The target is 4-hydroxy-4-methyl-2-oxoglutarate aldolase.

Target sequence: MAISTADLYDENRDVQVAEPVLKHFGRKTAFGGEVATVHLYEDNVLMRDKLATSGNGRVLVVDGGGSTWCALLGDRMAQRAIDHGWSGVIINGCVRDSKELAKLDVGVMALATSPRKSRKNGVGAVDVPVTMAGCLIEPGDFLYADEDGIIVSDHDLLS

Starting antibody Fv, with VH and VL each numbered sequentially: VH: EVQLQQSGPELVKPGASVKVSCKASGYTFTIYIMYWVKQSHGKSLEWIGYIDALLDQTSYNQKFKGKATLTVDKSSSTAFMHLNSLTSEDSAVYYCAREDPEYDYAMAYWGQGTSVTVSS VL: DIVLTQSPASLAVSLGQRATISCKASQSVEDWDDKFLNWYQQKPGQPPKLLIYAASNLASAIPARFSGSGSGTDFTLNIHPVQEEDAATYYCQQNLEGRYTFGGGTKLEIK

Here is the predicted structure of the unmutated complex.
Amino acid sequence: MAISTADLYDENRDVQVAEPVLKHFGRKTAFGGEVATVHLYEDNVLMRDKLATSGNGRVLVVDGGGSTWCALLGDRMAQRAIDHGWSGVIINGCVRDSKELAKLDVGVMALATSPRKSRKNGVGAVDVPVTMAGCLIEPGDFLYADEDGIIVSDHDLLS
Amino acid sequence: EVQLQQSGPELVKPGASVKVSCKASGYTFTIYIMYWVKQSHGKSLEWIGYIDALLDQTSYNQKFKGKATLTVDKSSSTAFMHLNSLTSEDSAVYYCAREDPEYDYAMAYWGQGTSVTVSS
Amino acid sequence: DIVLTQSPASLAVSLGQRATISCKASQSVEDWDDKFLNWYQQKPGQPPKLLIYAASNLASAIPARFSGSGSGTDFTLNIHPVQEEDAATYYCQQNLEGRYTFGGGTKLEIK
Repeated sequence: MAISTADLYDENRDVQVAEPVLKHFGRKTAFGGEVATVHLYEDNVLMRDKLATSGNGRVLVVDGGGSTWCALLGDRMAQRAIDHGWSGVIINGCVRDSKELAKLDVGVMALATSPRKSRKNGVGAVDVPVTMAGCLIEPGDFLYADEDGIIVSDHDLLS
Repeated sequence: EVQLQQSGPELVKPGASVKVSCKASGYTFTIYIMYWVKQSHGKSLEWIGYIDALLDQTSYNQKFKGKATLTVDKSSSTAFMHLNSLTSEDSAVYYCAREDPEYDYAMAYWGQGTSVTVSS
Repeated sequence: DIVLTQSPASLAVSLGQRATISCKASQSVEDWDDKFLNWYQQKPGQPPKLLIYAASNLASAIPARFSGSGSGTDFTLNIHPVQEEDAATYYCQQNLEGRYTFGGGTKLEIK
């Protein structure tokens, strides 16, 4: 059954609704799961390392501080997410390789694109609360996305 | 044109402190991380640390924690390195260097170097 | 810290011949396809100059007689044909995850 954020909202009026600033880049435009989080700035190492762990159907939320200076994820990293069982990656920041991303069967949402690679110094934090698109998102929350947007809940809405 | 202009040579006594400056021009100072590198006479290069002028955040090689302090003055586009409690082991040429994302953030632009000599 | 060991410490090469410089890392400086190994040239009284980044890519304005290769822990800088202006000290450098180290240097002399 496909995820419908509108239907989930109608049944759960107290969920957070993300501001409509994130765009779909991956082929899968309806996805969801339990949330894991990363906070970083112009440096993708912690996201890279987190995506190398078992996703178990989770969505990784990456707070890149809204920087549009560089891309945090490209097609190779999106393939890593698929290989490790992640449902999707949502990025408060930019991506690259958008033509290739559009062919991959994974959820990818981001602010925009940039051709510039990120730094690799390993700064940031993993598994911390993050803010993105007006939502406070914590590890263990649940996130659902489709063509109409993103909702965030503190519990599983599809049980 | 990117230029990194360092302050002149320093001759100092043991136990003193020194402040080396690196004035940047030809780019927006806060966009790129600045590195500091030590080269003792006849020896290789050692990374001291870096500073992110946008976030005012630093990272240090453990060997230089407590020895070096990195700061910036954004209004003058100048990076500084403070060395304290100088000994003869601190005698070296010190470089500032800037990353370049076109070269996968390698140190592509270097200051001319500042010689620090610690003598009795 | 990742230790970079260069060999030889010095070499003398005739004009027009090949100079080969080795850099060995104490642990891999690769992550996926990315190679975090750079090469610098330094002449007396001058700062280092970037030659090669990401193991094998030439920096701007560097002549094609310089080339880099290698993977994992083993990397090589080649200069062929060697010219007079190539007399310098060469350093490898790793920039994996923000803890940069340099090799001990290799001094190239022209016979």

All structures and binding effects described here are computed predictions, and however reasonable they seem, none has been measured.

## Round 1: VH Tyr35→Asn

VH Tyr35, in CDR-H1, only grazes target Asn121. Replacing it with asparagine is predicted to be very harmful. The variant has no reliable pose on the target. So faint a contact hardly explains the loss, but the ring may help support the neighbouring loops. The starting design remains the current lead.

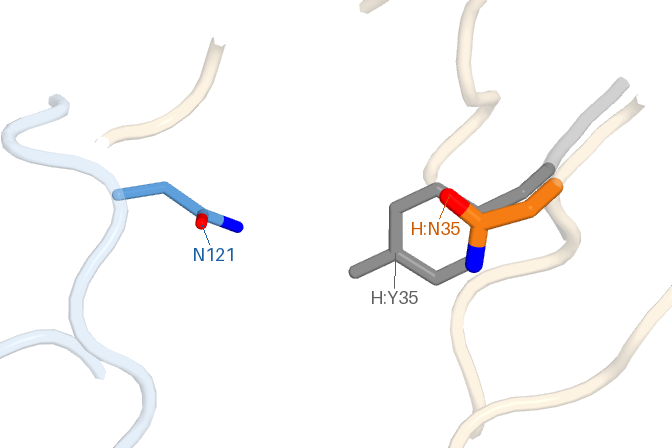
VH Tyr35→Asn beside target Asn121, with the old side chain in gray, the new one in orange and the target in blue. Only one of the repeated predictions is pictured each time, with dashes for its possible hydrogen bonds; only those that persist from model to model count as bonds in the text.

## Round 2: VL Gly98→Arg

Arginine replaces VL Gly98, a CDR-L3 residue in light contact with target Lys120 and Asn121. Predicted affinity decreases sharply, and the complex cannot be modelled with confidence. A long, positive side chain probably fits poorly so near a target lysine, and the loop may also need glycine's flexibility.

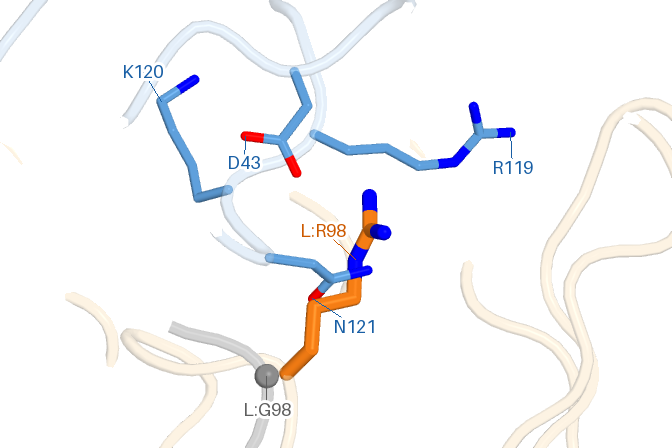
VL Gly98→Arg, with the variant laid onto the earlier pose, near target Asp43, Arg119, Lys120 and Asn121.

## Round 3: VH Tyr105→Gln

In CDR-H3, VH Tyr105 lies against target Trp69, Lys117, Ser118 and Arg119, and hydrogen-bonds to the Lys117 backbone. With glutamine here, predicted affinity is far lower. No dependable binding mode emerges. Glutamine can form hydrogen bonds, but it likely cannot stand in for the broad face of an aromatic ring.

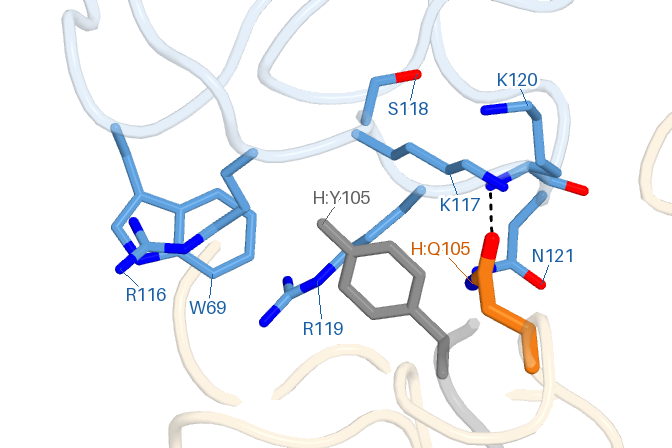
VH Tyr105→Gln with target Trp69 and the stretch from Arg116 to Asn121.

## Round 4: VH Asp104→Gly

VH Asp104 forms a salt bridge with target Lys117. Its replacement by glycine is predicted to be severely damaging, and the antibody's placement becomes uncertain. Losing the charge pair may be responsible, as may the extra freedom that glycine gives CDR-H3. The starting design is still the current lead.

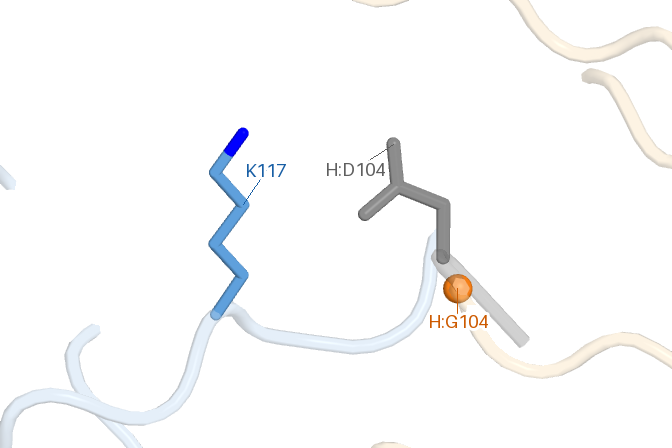
VH Asp104→Gly beside target Lys117.

## Round 5: VH Pro101→Arg

VH Pro101, also in CDR-H3, rests on target Trp69 and Arg116. Predicted affinity increases when arginine takes its place, and this variant becomes the current lead.

VH Arg101 keeps the Trp69 contact and forms a salt bridge with target Glu42, a likely source of the gain. The wider interface shifts too. VH Tyr50 and Asp52 now meet target Val123, and VH Tyr35 hydrogen-bonds to target Asn121. Meanwhile, VH Ile31 and Tyr32 leave target Trp69, and VH Leu55 leaves target Tyr41.

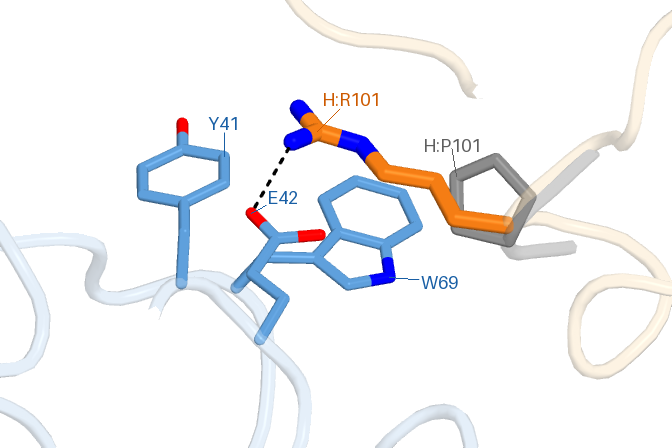
VH Pro101→Arg, with the old binder laid onto the new pose, near target Tyr41, Glu42 and Trp69.

## Round 6: VH Asp52→Phe

VH Asp52 of CDR-H2 now sits against target Val123. Phenylalanine at this position is predicted to be helpful and is carried forward.

The ring touches both Val123 and Tyr41 of the target. VH Ile31 also reaches that tyrosine, while VH Tyr35 loses its hydrogen bond to target Asn121. This largely nonpolar patch probably suits a phenyl group better than a carboxylate, which is costly to remove from water.

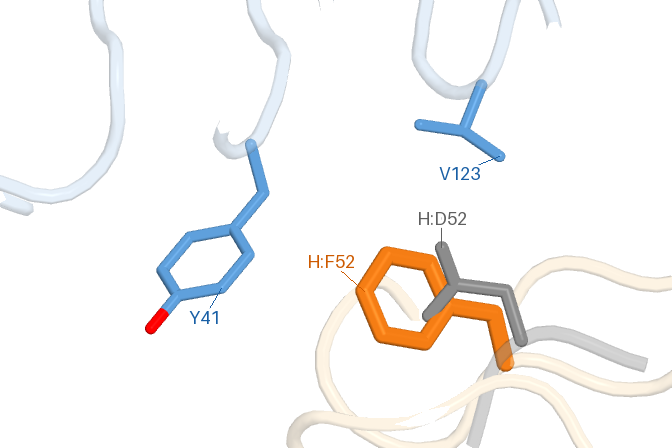
VH Asp52→Phe with target Tyr41 and Val123.

## Round 7: VH Tyr105→Met

In the current lead, VH Tyr105 hydrogen-bonds to target Asp43 and lies along target Arg119, Lys120 and Asn121. Predicted affinity is lower with methionine, so tyrosine stays.

Methionine retains the packing but not the hydrogen bond. VH Glu99 now presses against target Arg119, and the positive VH Arg101 comes close to that same arginine. Repulsion may contribute, although the methionine and glutamine results together suggest a need for an aromatic ring.

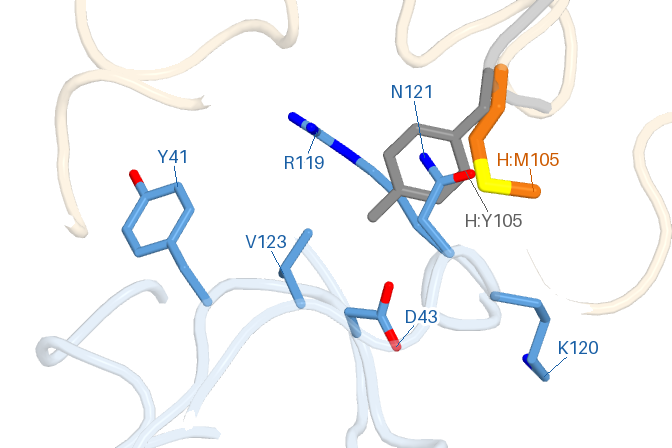
VH Tyr105→Met among target Tyr41, Asp43, Arg119, Lys120, Asn121 and Val123.

## Round 8: VH Arg101→Tyr

Tyrosine replaces VH Arg101, which pairs with target Glu42 and leans on target Trp69. The replacement is predicted to be highly damaging and is discarded.

Tyrosine still touches Trp69, but the salt bridge disappears and VH Leu55 loses contact with target Leu40. New hydrogen bonds, from VH Tyr35 to target Asn121 and from VH Tyr105 to the target Lys117 backbone, do not compensate. Since proline, arginine and tyrosine all reach Trp69, charge is probably what sets arginine apart.

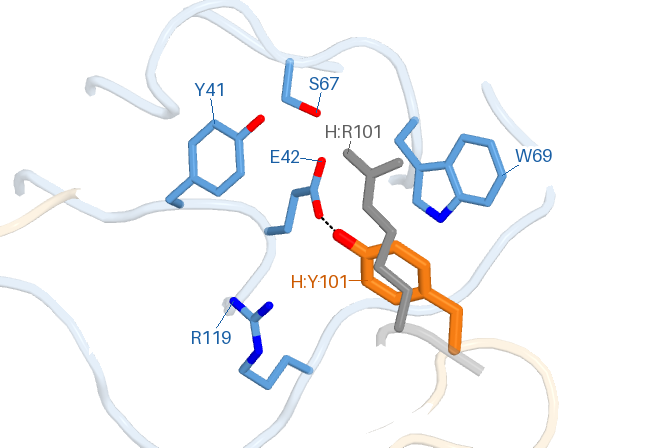
VH Arg101→Tyr with target Tyr41, Glu42, Ser67, Trp69 and Arg119.

## Round 9: VL Trp32→Glu

VL Trp32, in CDR-L1, contacts Arg48, Arg76 and Met77 of the target. Glutamate is predicted to be tolerated, with no clear gain, and the current lead stands.

The new carboxylate forms a salt bridge with target Arg48, while the one between VL Asp33 and target Arg76 is lost. The new pairing appears roughly to offset that loss and the missing ring.

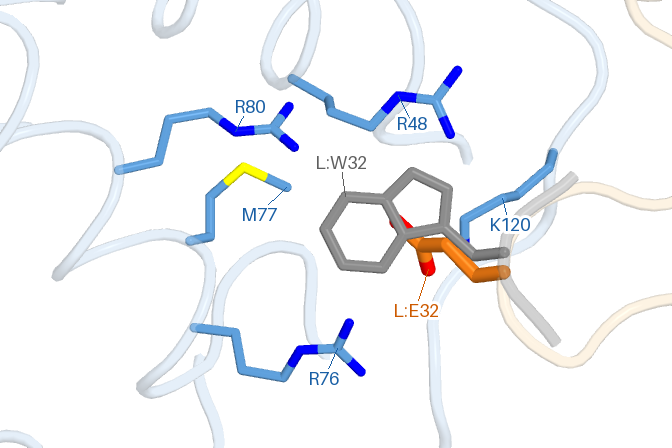
VL Trp32→Glu near target Arg48, Arg76, Met77, Arg80 and Lys120.

## Round 10: VH Ile31→Gly

VH Ile31 of CDR-H1 rests against target Tyr41. When it is cut back to glycine, predicted affinity decreases, so isoleucine is retained. Glycine makes no lasting contact with the target, which suggests that nonpolar cover over the Tyr41 ring is useful.

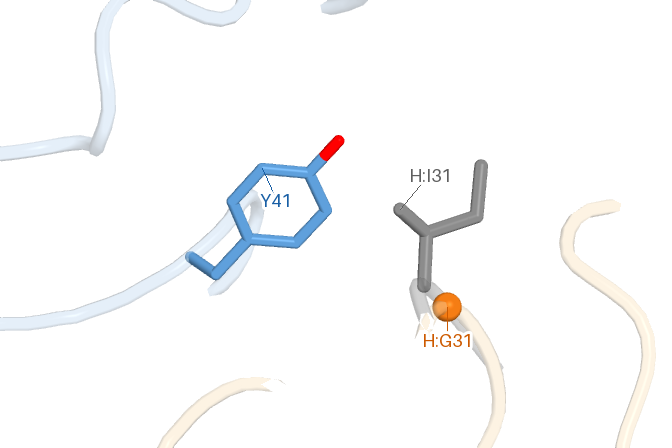
VH Ile31→Gly beside target Tyr41.

## Round 11: VH Leu55→Phe and VH Tyr105→Trp

These replacements are made together. VH Leu55 touches target His39, Leu40 and Val123, while VH Tyr105 hydrogen-bonds to target Asp43 and contacts target Arg119, Lys120 and Asn121. Predicted affinity is higher for the pair, and both enter the current lead.

VH Phe55 keeps leucine's partners and adds target Tyr41 and Gly124. VH Trp105 gives up the hydrogen bond and settles against target Glu42, Ser118 and Arg119. VH Phe52 and Glu99 also close in on that arginine, while VH Tyr50 leaves target Val123. Larger aromatic surfaces plausibly fill the interface better, but neither replacement can be credited alone.

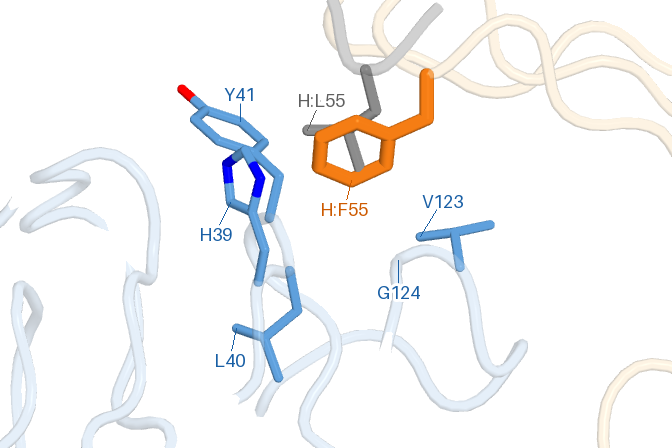
VH Leu55→Phe with target His39, Leu40, Tyr41, Val123 and Gly124.

## Round 12: VL Asp33→Gln

By now, VL Asp33 only brushes target Arg76. Glutamine leaves predicted affinity essentially unchanged and is not adopted. It finds no steady partner, although VH Tyr35 gains a hydrogen bond to target Asn121 and VL Glu97 a salt bridge with target Arg48. VL position 33 seems to contribute little in this pose.

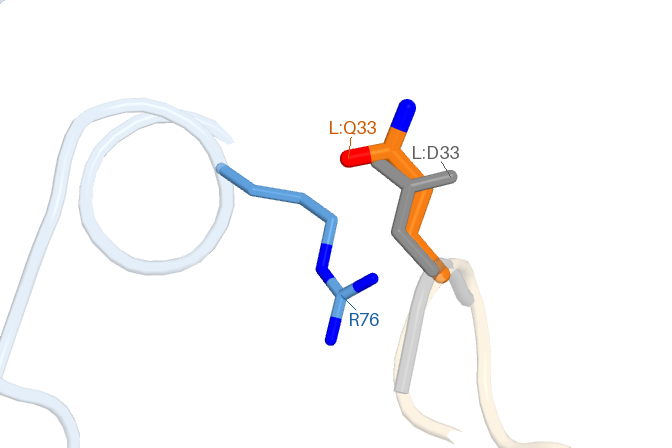
VL Asp33→Gln beside target Arg76.

## Round 13: VH Ile33→Ser and VH Leu54→Met

VH Ile33 contacts target Arg119 and Asn121, and VH Leu54 lies on target Tyr41. Changing them to serine and methionine, respectively, is predicted to be harmless but no improvement, so the current lead is kept.

Serine scarcely reaches Arg119, whereas methionine preserves the Tyr41 contact. VH Phe52 loses target Arg119, but VH Tyr50 regains target Val123 and VH Tyr35 hydrogen-bonds to target Asn121. Gains and losses may cancel, though the separate effects are unknown.

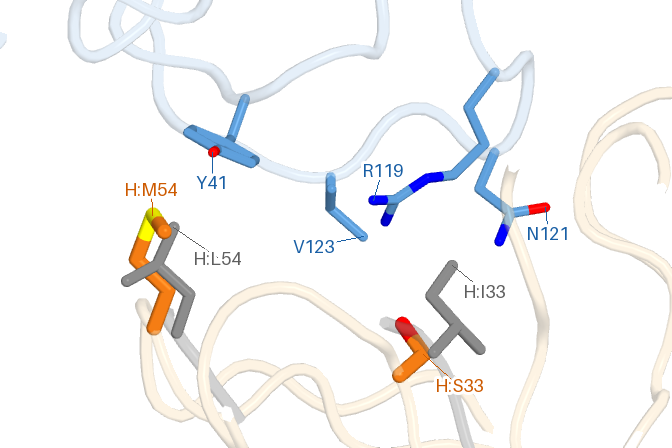
VH Ile33→Ser and Leu54→Met with target Tyr41, Arg119, Asn121 and Val123.

## Round 14: VH Glu99→Asn

VH Glu99 of CDR-H3 sits against target Arg119 and forms a salt bridge with it. With asparagine, predicted affinity decreases steeply, and glutamate stays.

The shorter, neutral side chain only skims target Arg119 and Asn121. VH Ile33 and Phe52 also lose their packing against Arg119, and VH Tyr50 against Asn121, although VH Trp105 gains target Lys120. The salt bridge probably holds the target arginine where its other partners can reach it.

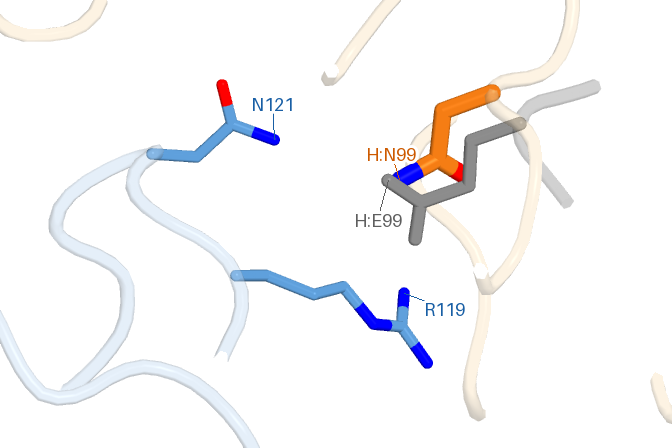
VH Glu99→Asn beside target Arg119 and Asn121.

## Round 15: VL Phe36→Trp

Tryptophan replaces VL Phe36, which lies against target Lys120. Predicted affinity is about the same, and the current lead does not change.

The larger ring meets the same lysine, so either aromatic seems adequate. Elsewhere, VH Tyr35 gains a hydrogen bond to target Asn121 as VL Tyr100 loses its own. Packing is also lost between VH Gln57 and target Gly124, and between VH Glu99 and target Arg119.

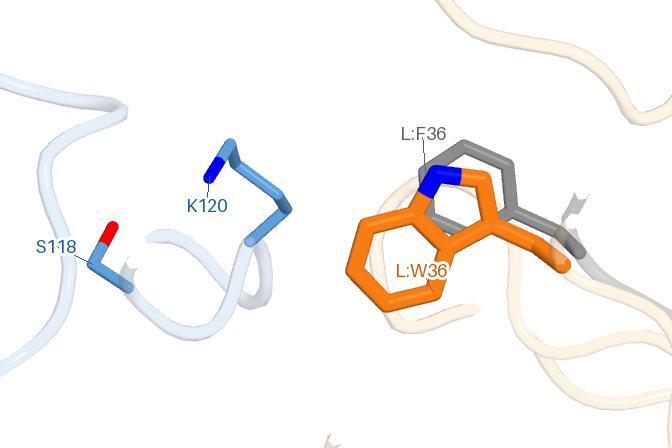
VL Phe36→Trp near target Ser118 and Lys120.

## The final design

The best design overall comes from round 11 and carries VH Asp52→Phe, Leu55→Phe, Pro101→Arg and Tyr105→Trp, with VL unchanged. Its interface is modelled with confidence, and its predicted affinity is far higher than that of the starting design.

Final sequence: VH: EVQLQQSGPELVKPGASVKVSCKASGYTFTIYIMYWVKQSHGKSLEWIGYIFALFDQTSYNQKFKGKATLTVDKSSSTAFMHLNSLTSEDSAVYYCAREDREYDWAMAYWGQGTSVTVSS VL: DIVLTQSPASLAVSLGQRATISCKASQSVEDWDDKFLNWYQQKPGQPPKLLIYAASNLASAIPARFSGSGSGTDFTLNIHPVQEEDAATYYCQQNLEGRYTFGGGTKLEIK

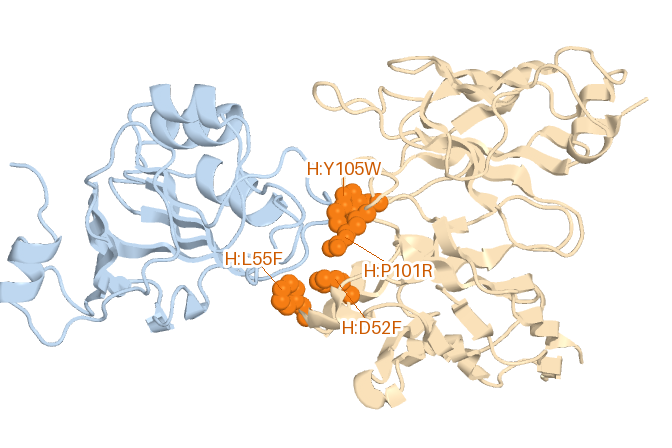
The whole final complex, with the target in pale blue, the binder in pale orange and the side chains that differ from the start as orange spheres.

## What this target wants from a binder

The predictions favor complementary charges in CDR-H3: glutamate at VH 99 for target Arg119, and arginine at VH 101 for target Glu42. They also favor a large aromatic residue at VH 105, against the target loop that carries Arg119.

Around target Tyr41 and Val123, the preference is for nonpolar bulk, supplied by VH Ile31, Phe52, Leu54 and Phe55. The evidence for VH Phe55 and Trp105 applies to them as a pair. CDR-L1 is more permissive, accepting the replacements tried at VL 32, 33 and 36 without clear predicted benefit.

The changes to avoid are neutralizing VH Glu99 or Arg101, removing the ring at VH 105 and stripping the side chain from VH 31. Results in the starting design also argue for keeping VH Tyr35, VH Asp104 and VL Gly98, a reminder that even a residue with little direct contact can matter to predicted binding.